User: A methionine sits on a helix near the end of sulfur reduction protein DsrE, with both oily and charged neighbours. What does this site want from an antibody Fv?

The target is: MGIVISTNDAETAWNALRLANYSIAENDTVSIFLLGKGVELSNISNNEFDIKSELNDFIDKGGNILACGTCMRSRKMEGSKTCPISSLSDLYIMIRANEKILTF

The starting design is: VH: QITLKESGPTLVKPTQTLTLTCSFSGFPFNNFSIGIGWIRQPPGKALEWLALIFLAFGKTHTTSLKTRLTISKDTSKNQVVLTMTNMDPVDTATYYCARTDLSKSSDDPDKEIWGQGTTVTVSS VL: ELVLTQPPSVSAAPGQKVTISCSGSSSKVEGLGFSWYQQLPGTAPKLLIYDNNKRASGIPDRFSGSKSGTSATLGITGLQTGDEADYYCGTFDLKDFQFVFGGGTELTVL

The predicted pose of the binder on its target:
């Protein structure tokens, strides 16, 4: 299963991560690509929608997550070891290699 | 350090199923562009690509031999497994696994690393 | 079905330049990246060139690659006796995730 998050809306991103974590618990392999506004994921967590908690759980369960490098640079953001910078070629590979792609 | 090592039987009888294991270390599983491929080389002959698995996705791709080939991963053991059914003497070869980065935008200094290979003889 | 054709053998003297050709059987290869491999006797293949003209880590600049149309070329300058090996071209179709090797070329340094 591949998930593209392209929004910085906290409720939408939070639910995408909830689905990702549920899917891992059902023994799916889940990969997330952060595109556009979605690269802001770690910065939009709040008390109502605890994105940090869901993201940490996703990473701890062995979920795969990458961020668009161009989109990060346009926002002066840096990648991390847990969410490394990536490219459209990685997104293309994710799309071609998965039977189901969901976008948020 | 990236390392890969092939293991399995060195002698197989015709019609039997061959199971080969590629044990690897020194790189993460979650990189979208990383694949483990299997290649064989009959004695004195050319290289022949057999199969690929993407470690992040588990998606597999095989040659025209796909009815005989299965490739899978075991992430708990850092292993990729190739099985080949209905072995024949013409399948006698050295079998290699290789780790490759399929991304064009990657500056991976270890773009592609091969194992030493394991020789499999198919004979009665 | 894509086939990559290489000459069976080439030879040259130490210090000279040699080229090894790789011809694709289909115009499909015009959009694909070519790689080159060196296989020394009794050893596993080693990547020399990828994406037509990029050298792998630790490969000296006397090894070069190029592509024109459906054909790729490996160039080796300043030929050394240690360069005696089999050389393979290969290409990967990312759309179908299929890889193809050429038939190999035996380089002899005379």
């Amino acid at each position: 299963m591949g998930i593209v998050i392209s929004t910085n809306d906290a409720e939408t991103a939070w639910n995408a991560l909830r689905l990702a974590n549920y899917s891992i618990a059902e023994n799916d392999t889940v990969s997330i690509f952060l595109l556009g506004k979605g690269v802001e994921l770690s910065n939009i967590s709040n008390n109502e929608f605890d994105i940090k908690s869901e993201l940490n759980d996703f990473i701890d369960k062995g979920g795969n997550i990458l961020a668009c490098g161009t989109c990060m640079r346009s926002r002066k953001m840096e990648g991390s070891k847990t969410c490394p910078i990536s490219s459209l070629s990685d997104l293309y590979i994710m799309i071609r290699a998965n039977e189901k792609i969901l976008t948020f | 350090q990236i390392t890969l090592k092939e293991s399995g039987p060195t002698l197989v009888k015709p019609t039997q199923t061959l199971t080969l294991t590629c044990s690897f270390s020194g790189f993460p599983f979650n990189n979208f562009s990383i694949g483990i491929g299997w290649i064989r080389q009959p004695p004195g002959k050319a290289l022949e690509w057999l199969a690929l698995i993407f470690l992040a996705f588990g998606k597999t791709h095989t040659t025209s031999l796909k009815t005989r080939l299965t490739i899978s991963k075991d992430t708990s053991k850092n292993q990729v497994v190739l099985t080949m059914t209905n072995m024949d003497p013409v399948d006698t070869a050295t079998y290699y696994c290789a780790r490759t980065d399929l991304s064009k935008s990657s500056d991976d200094p270890d773009k592609e690393i091969w194992g030493q290979g394991t020789t499999v003889t198919v004979s009665s | 079905e894509l086939v990559l054709t290489q000459p069976p053998s080439v030879s040259a003297a130490p210090g000279q330049k040699v080229t090894i050709s790789c011809s694709g059987s289909s115009s499909k290869v015009e959009g694909l990246g070519f790689s080159w491999y060196q296989q020394l006797p009794g050893t596993a293949p080693k990547l020399l060139i990828y994406d037509n003209n990029k050298r792998a880590s630790g490969i000296p600049d006397r090894f070069s690659g190029s592509k024109s149309g459906t054909s790729a070329t490996l160039g080796i300058t300043g030929l050394q006796t240690g360069d005696e090996a089999d050389y393979y071209c290969g290409t990967f179709d990312l759309k179908d995730f299929q890889f193809v090797f050429g038939g190999g070329t035996e380089l002899t340094v005379l």

Expert: All structures and binding effects here are computed, not measured. Numbering runs sequentially along each chain, without an antibody scheme. Each candidate is compared with the template, meaning the best design so far.

User: Is heavy-chain F57V predicted to bind more or less avidly than the start?

Expert: Phe57 lies in CDR-H2, but the starting design has no reliable docked position, so its contacts are unknown. The candidate is predicted to bind about equally avidly. Trading the ring for a small branched side chain leaves the pose uncertain, and the template stays.

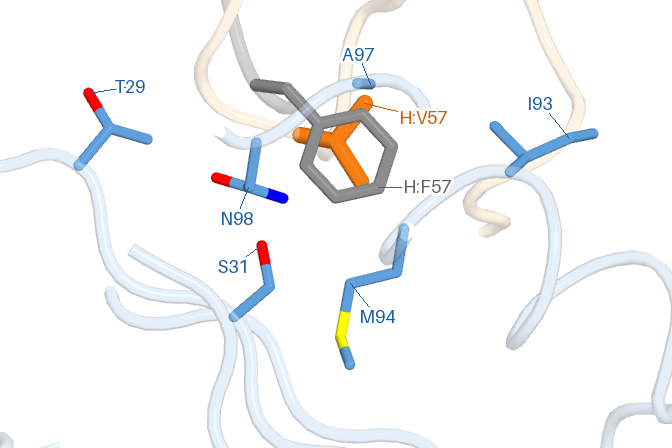
Heavy-chain F57V is shown near target Thr29, Met94 and Ala97, with the old side chain gray, the new one orange and target residues blue. Each close-up shows one of several predicted models, with close polar atoms joined by dashes; some don't hold up in repeat predictions, and the text doesn't count them.

User: Up, down or flat: predicted binding after heavy-chain N30R, in CDR-H1?

Expert: Flat, by prediction. The long, positive arginine brings no dependable pose, so Asn30 remains.

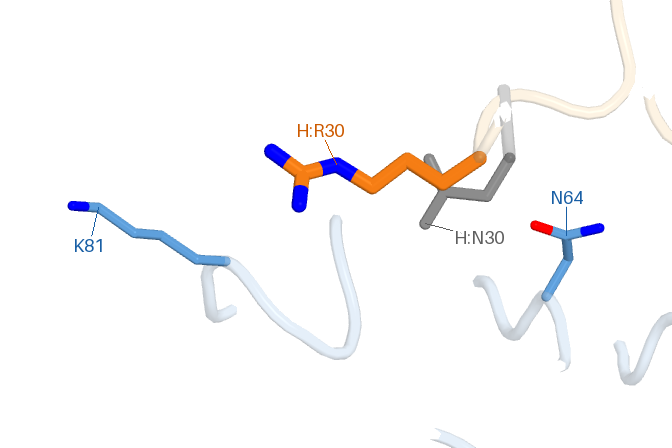
Heavy-chain N30R is shown with target Asn64 and Lys81.

User: Would you label heavy-chain A56S, in CDR-H2, with light-chain F97N, in CDR-L3, a gain, a loss or neutral?

Expert: A predicted loss. One mutation adds a hydroxyl and the other replaces a ring with an amide. With the pose still unsettled, neither can be singled out, and both are dropped.

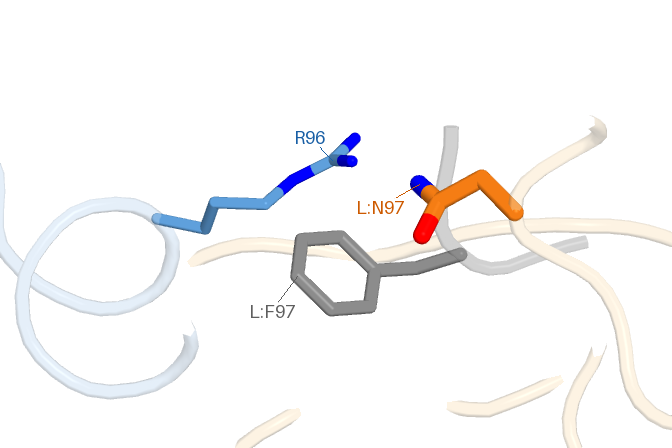
Light-chain F97N is shown with target Arg96.

User: Weaker or stronger in the prediction: the binder with heavy-chain S33K, in CDR-H1?

Expert: Neither, as modelled. No partner can be assigned to the added charge, and Ser33 stays.

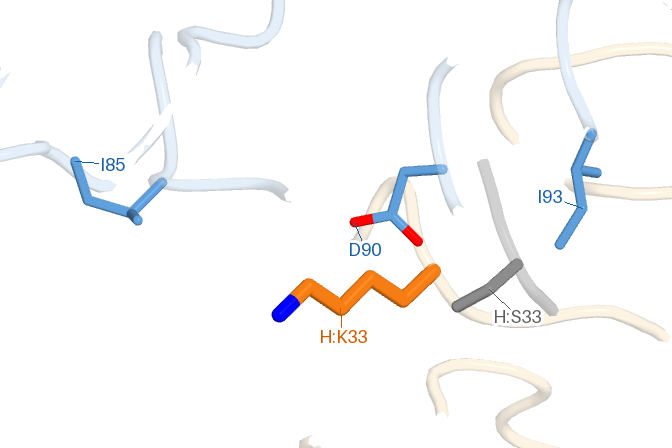
Heavy-chain S33K is shown with target Ile85, Asp90 and Ile93.

User: Pick the word for computed binding with heavy-chain S105G, in CDR-H3: stronger or weaker?

Expert: Weaker, the prediction says. Glycine may loosen the loop, but there are no trustworthy contacts to support that explanation. The template is unchanged.

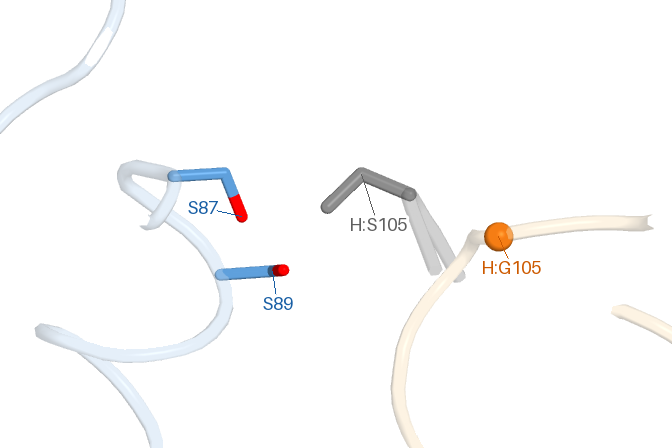
Heavy-chain S105G is shown with target Ser87 and Ser89.

User: Is heavy-chain F57L with light-chain K95I, in CDR-L3, predicted to bind more or less avidly than the template?

Expert: It is expected to bind less avidly. Both new side chains are aliphatic, and a positive charge disappears, but the placement remains too uncertain to suggest a cause. Neither is kept.

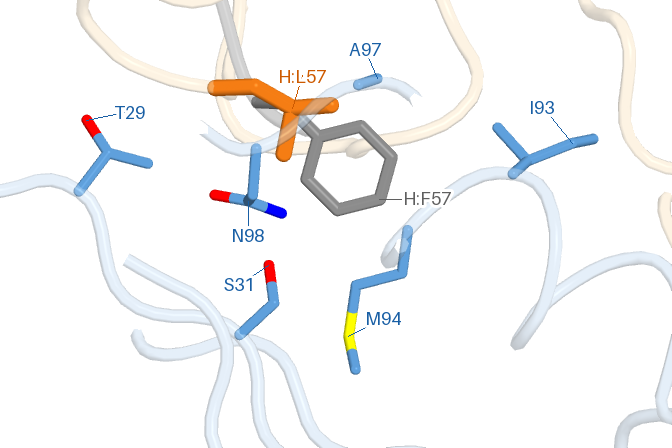
Heavy-chain F57L is shown with target Thr29, Ile93, Met94 and Ala97.

User: Does modelled binding go up, go down or stay flat after heavy-chain A56G?

Expert: Predicted binding goes up. A credible pose now appears, with a backbone-to-backbone hydrogen bond between heavy-chain Gly56 and target Glu99. Losing the methyl group probably lets CDR-H2 approach more closely or bend in a way that alanine disfavors. This becomes the template.

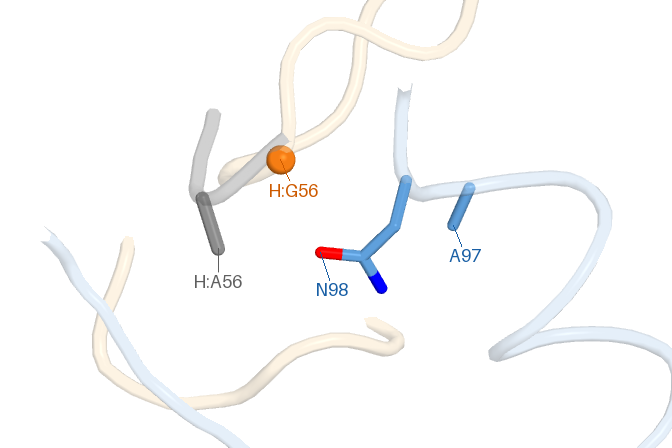
Heavy-chain A56G is shown near target Ala97 and Asn98, with the old binder laid onto the new pose.

User: Gain, loss or neutral: heavy-chain L55D with F57N?

Expert: In the template's CDR-H2, Leu55 rests against target Thr29, and Phe57 against target Glu99. The pair is a predicted gain. Asp55 and Asn57 each keep the same neighbour and add a hydrogen bond to it. Polar side chains seem to suit this polar edge, though their separate contributions are unknown. Both are carried forward.

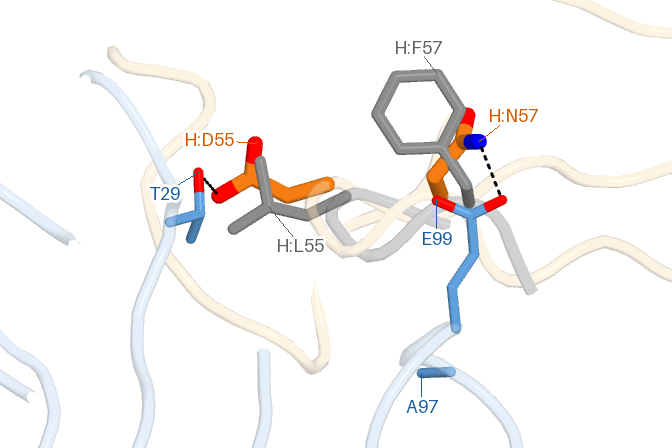
Heavy-chain L55D and F57N are shown with target Thr29, Ala97 and Glu99.

User: Is the binder expected to be weaker or stronger with light-chain K28D and F34M?

Expert: These CDR-L1 residues have no lasting contact with the target, and modelled binding is about the same. Their replacements make none either, which probably explains why even a charge reversal matters little. The template stays.

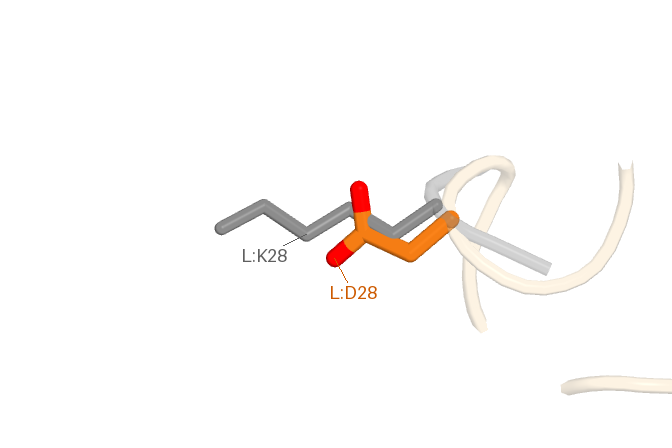
Light-chain K28D is shown with no target residue close enough to draw.

User: Which word fits the prediction for heavy-chain F32Q with G58S: stronger or weaker?

Expert: Phe32, in CDR-H1, nestles among target Ser31, Leu66, Asp90, Ile93 and Met94. Gly58, in CDR-H2, shares a backbone hydrogen bond with target Ala97. The prediction is far weaker.

Heavy-chain Gln32 retains only target Ser31, adding a backbone hydrogen bond there. Heavy-chain Ser58 touches target Ala97 but bonds to the backbone of Arg96 instead. Both the lost hydrophobic packing and the altered backbone pairing could contribute, and neither mutation is kept.

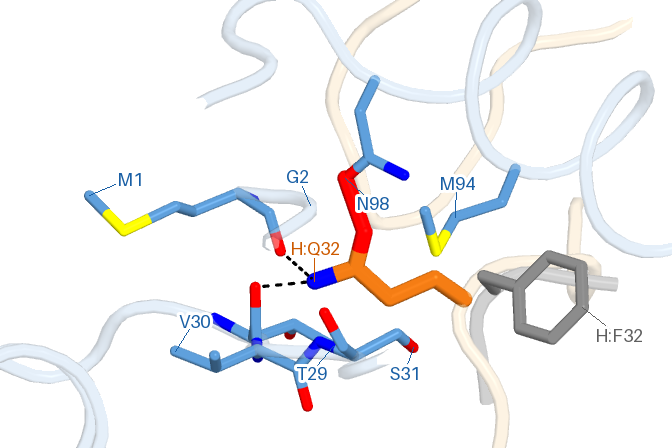
Heavy-chain F32Q is shown with target Met1, Thr29, Ser31 and Met94.

User: Is heavy-chain G58M with light-chain F97D expected to bind more or less avidly?

Expert: Gly58 has its bond to target Ala97, while light-chain Phe97 lies against target Arg96. The candidate is predicted to bind far less avidly, and it no longer docks reliably. Aspartate might seem a natural partner for arginine, but it removes a broad packing surface, while methionine may crowd CDR-H2. The causes cannot be separated, and both are discarded.

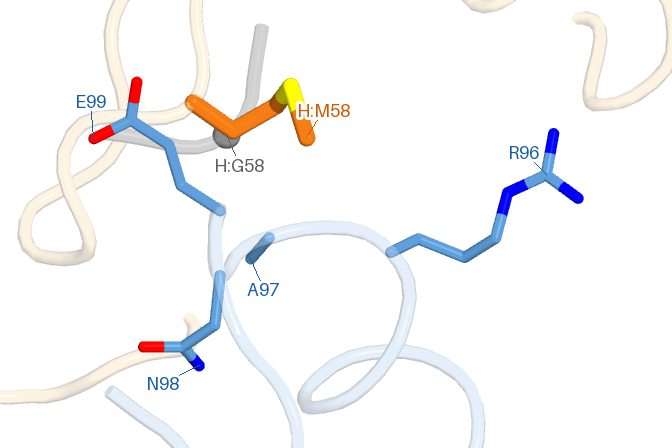
Heavy-chain G58M is shown with target Arg96, Ala97, Asn98 and Glu99.

User: Up, down or flat after heavy-chain N31K and F32M?

Expert: In CDR-H1, Asn31 only grazes target Asn64, and Phe32 covers the patch around target Met94. Computed binding goes down. Lys31 now leans on Asn64, while Met32 keeps target Ser31, Leu66 and Met94 but loses Asp90 and Ile93. A flexible chain probably covers this patch less well than a ring, although the lysine could also contribute. The template stands.

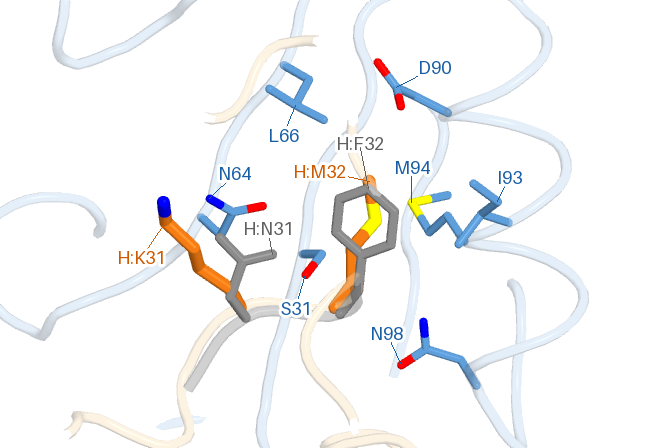
Heavy-chain N31K and F32M are shown with target Asn64, Leu66, Ile93 and Met94.

User: How would you label heavy-chain S105A: gain, loss or neutral?

Expert: Ser105 hydrogen-bonds to target Asp90, and the mutation is neutral in the prediction. Ala105 touches target Ser86 and bonds to Asp90 through its backbone, while heavy-chain Asn31 settles against target Asn64. These contacts may make up for the missing hydroxyl. The mutation is not adopted.

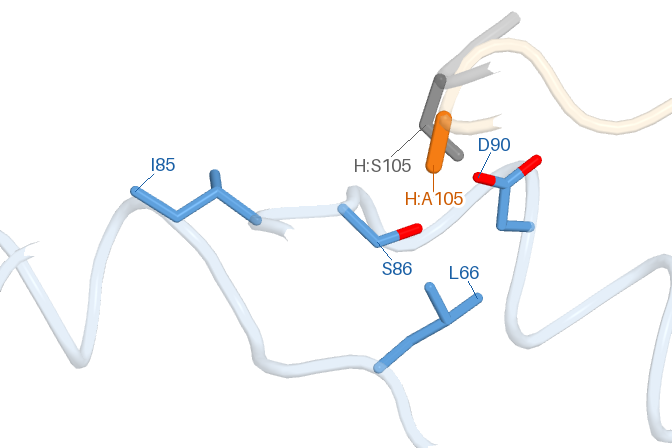
Heavy-chain S105A is shown with target Leu66, Ile85, Ser86 and Asp90.

User: Weaker or stronger, as modelled, with heavy-chain D55P and S105F?

Expert: Asp55 touches and hydrogen-bonds to target Thr29, and Ser105 bonds to target Asp90. Predicted binding is stronger. Pro55 stays against Thr29 with a backbone hydrogen bond, while Phe105 lies on target Ser87.

Elsewhere, heavy-chain Asn30 gains a hydrogen bond to the backbone of target Gly62. Light-chain Leu94 trades its contact with target Ile93 for a backbone bond to Arg96. Proline may steady CDR-H2 and phenylalanine may bury more surface, but neither can be credited alone. Both enter the template.

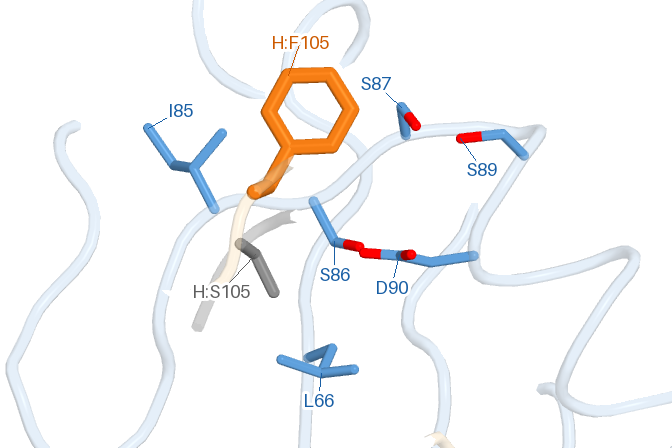
Heavy-chain S105F is shown with target Ser86, Ser87, Ser89 and Asp90.

User: Choose a word for predicted binding with heavy-chain N31R and F32Y: stronger or weaker?

Expert: Asn31 just brushes target Asn64, and Phe32 still occupies its hydrophobic patch. Neither word fits, as expected binding is about equal. Arg31 rests on Asn64. Tyr32 keeps target Leu66, Asp90, Ile93 and Met94 and hydrogen-bonds to Asp90, but loses Ser31. Light-chain Leu94 also loses its bond to target Arg96. The ring appears to preserve the main packing while the other changes offset one another. The template stays.

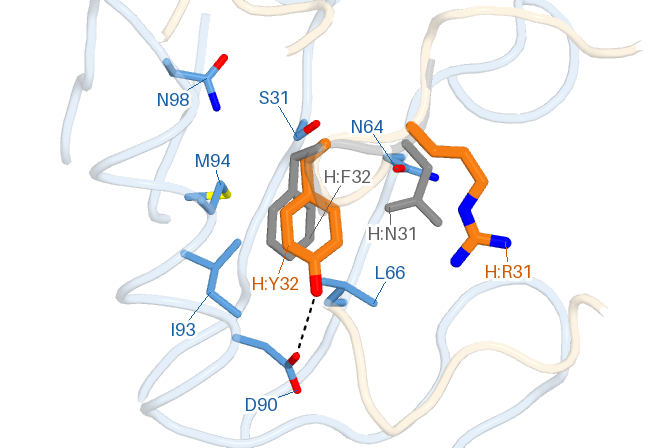
Heavy-chain N31R and F32Y are shown with target Asn64, Leu66, Asp90 and Met94.

User: Is heavy-chain F32W with G58I predicted to bind more or less avidly than the template?

Expert: Phe32 spans target Ser31, Leu66, Asp90, Ile93 and Met94, and Gly58 pairs with the backbone of target Ala97. The candidate is modelled as binding far less avidly.

Trp32 keeps all of the ring's neighbours. Ile58 presses against target Ala97, Asn98 and Glu99, but the backbone bond is gone, and heavy-chain Gly56 and Asn57 lose their hold on Glu99. New contacts from heavy-chain Asn30 and Asn31 to target Asn64, and from heavy-chain Lys104 to target Asp90, do not compensate. Isoleucine probably displaces CDR-H2, though a cost from tryptophan cannot be excluded. Neither is kept.

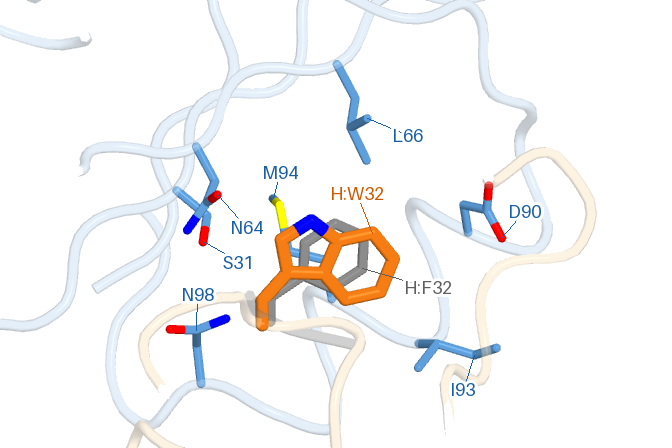
Heavy-chain F32W is shown with target Ser31, Leu66, Asp90, Ile93 and Met94.

User: Which design comes out best overall?

Expert: The one with heavy-chain L55P, A56G, F57N and S105F relative to the start, and no light-chain mutations. It is predicted to bind far better than the start, with moderate confidence in its modelled interface.

Its sequence is: VH: QITLKESGPTLVKPTQTLTLTCSFSGFPFNNFSIGIGWIRQPPGKALEWLALIFPGNGKTHTTSLKTRLTISKDTSKNQVVLTMTNMDPVDTATYYCARTDLSKFSDDPDKEIWGQGTTVTVSS VL: ELVLTQPPSVSAAPGQKVTISCSGSSSKVEGLGFSWYQQLPGTAPKLLIYDNNKRASGIPDRFSGSKSGTSATLGITGLQTGDEADYYCGTFDLKDFQFVFGGGTELTVL

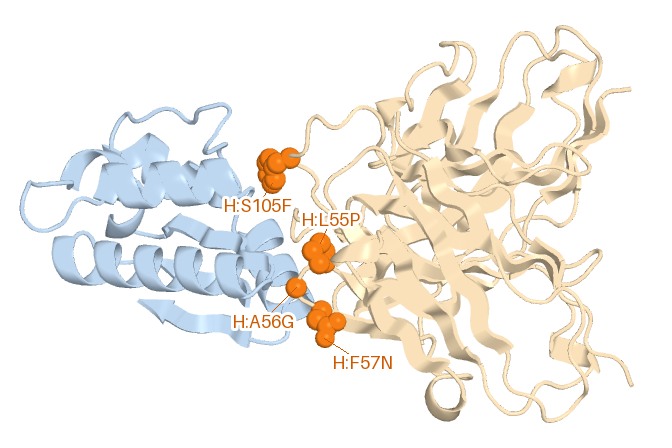
The whole final complex is shown with the target pale blue, the binder pale orange and side chains that differ from the start as orange spheres.

User: So what does this target want from a binder?

Expert: The predictions favor an aromatic ring at heavy-chain position 32, phenylalanine or apparently tyrosine, over target Leu66, Ile93 and Met94. They also favor a close-fitting CDR-H2, with heavy-chain Gly56 and Gly58 bonding to the backbones of target Glu99 and Ala97. Gly56 has the clearest support, since it improves the design as a single mutation. Heavy-chain Pro55 at target Thr29, polar Asn57 at target Glu99 and aromatic Phe105 at target Ser87 are supported only as members of pairs.

Around this core, heavy-chain Phe54 and Leu102 cover target Ala97 and Ile93, while heavy-chain Asn30 and Ser103 hydrogen-bond to target Gly62 and Asp90. Light-chain Leu94 and Phe97 hold target Arg96.

The predictions argue against any side chain at heavy-chain position 58, and against removing the ring at heavy-chain 32 or light-chain 97. Each warning rests on paired mutations, but every candidate with such a change fares worse.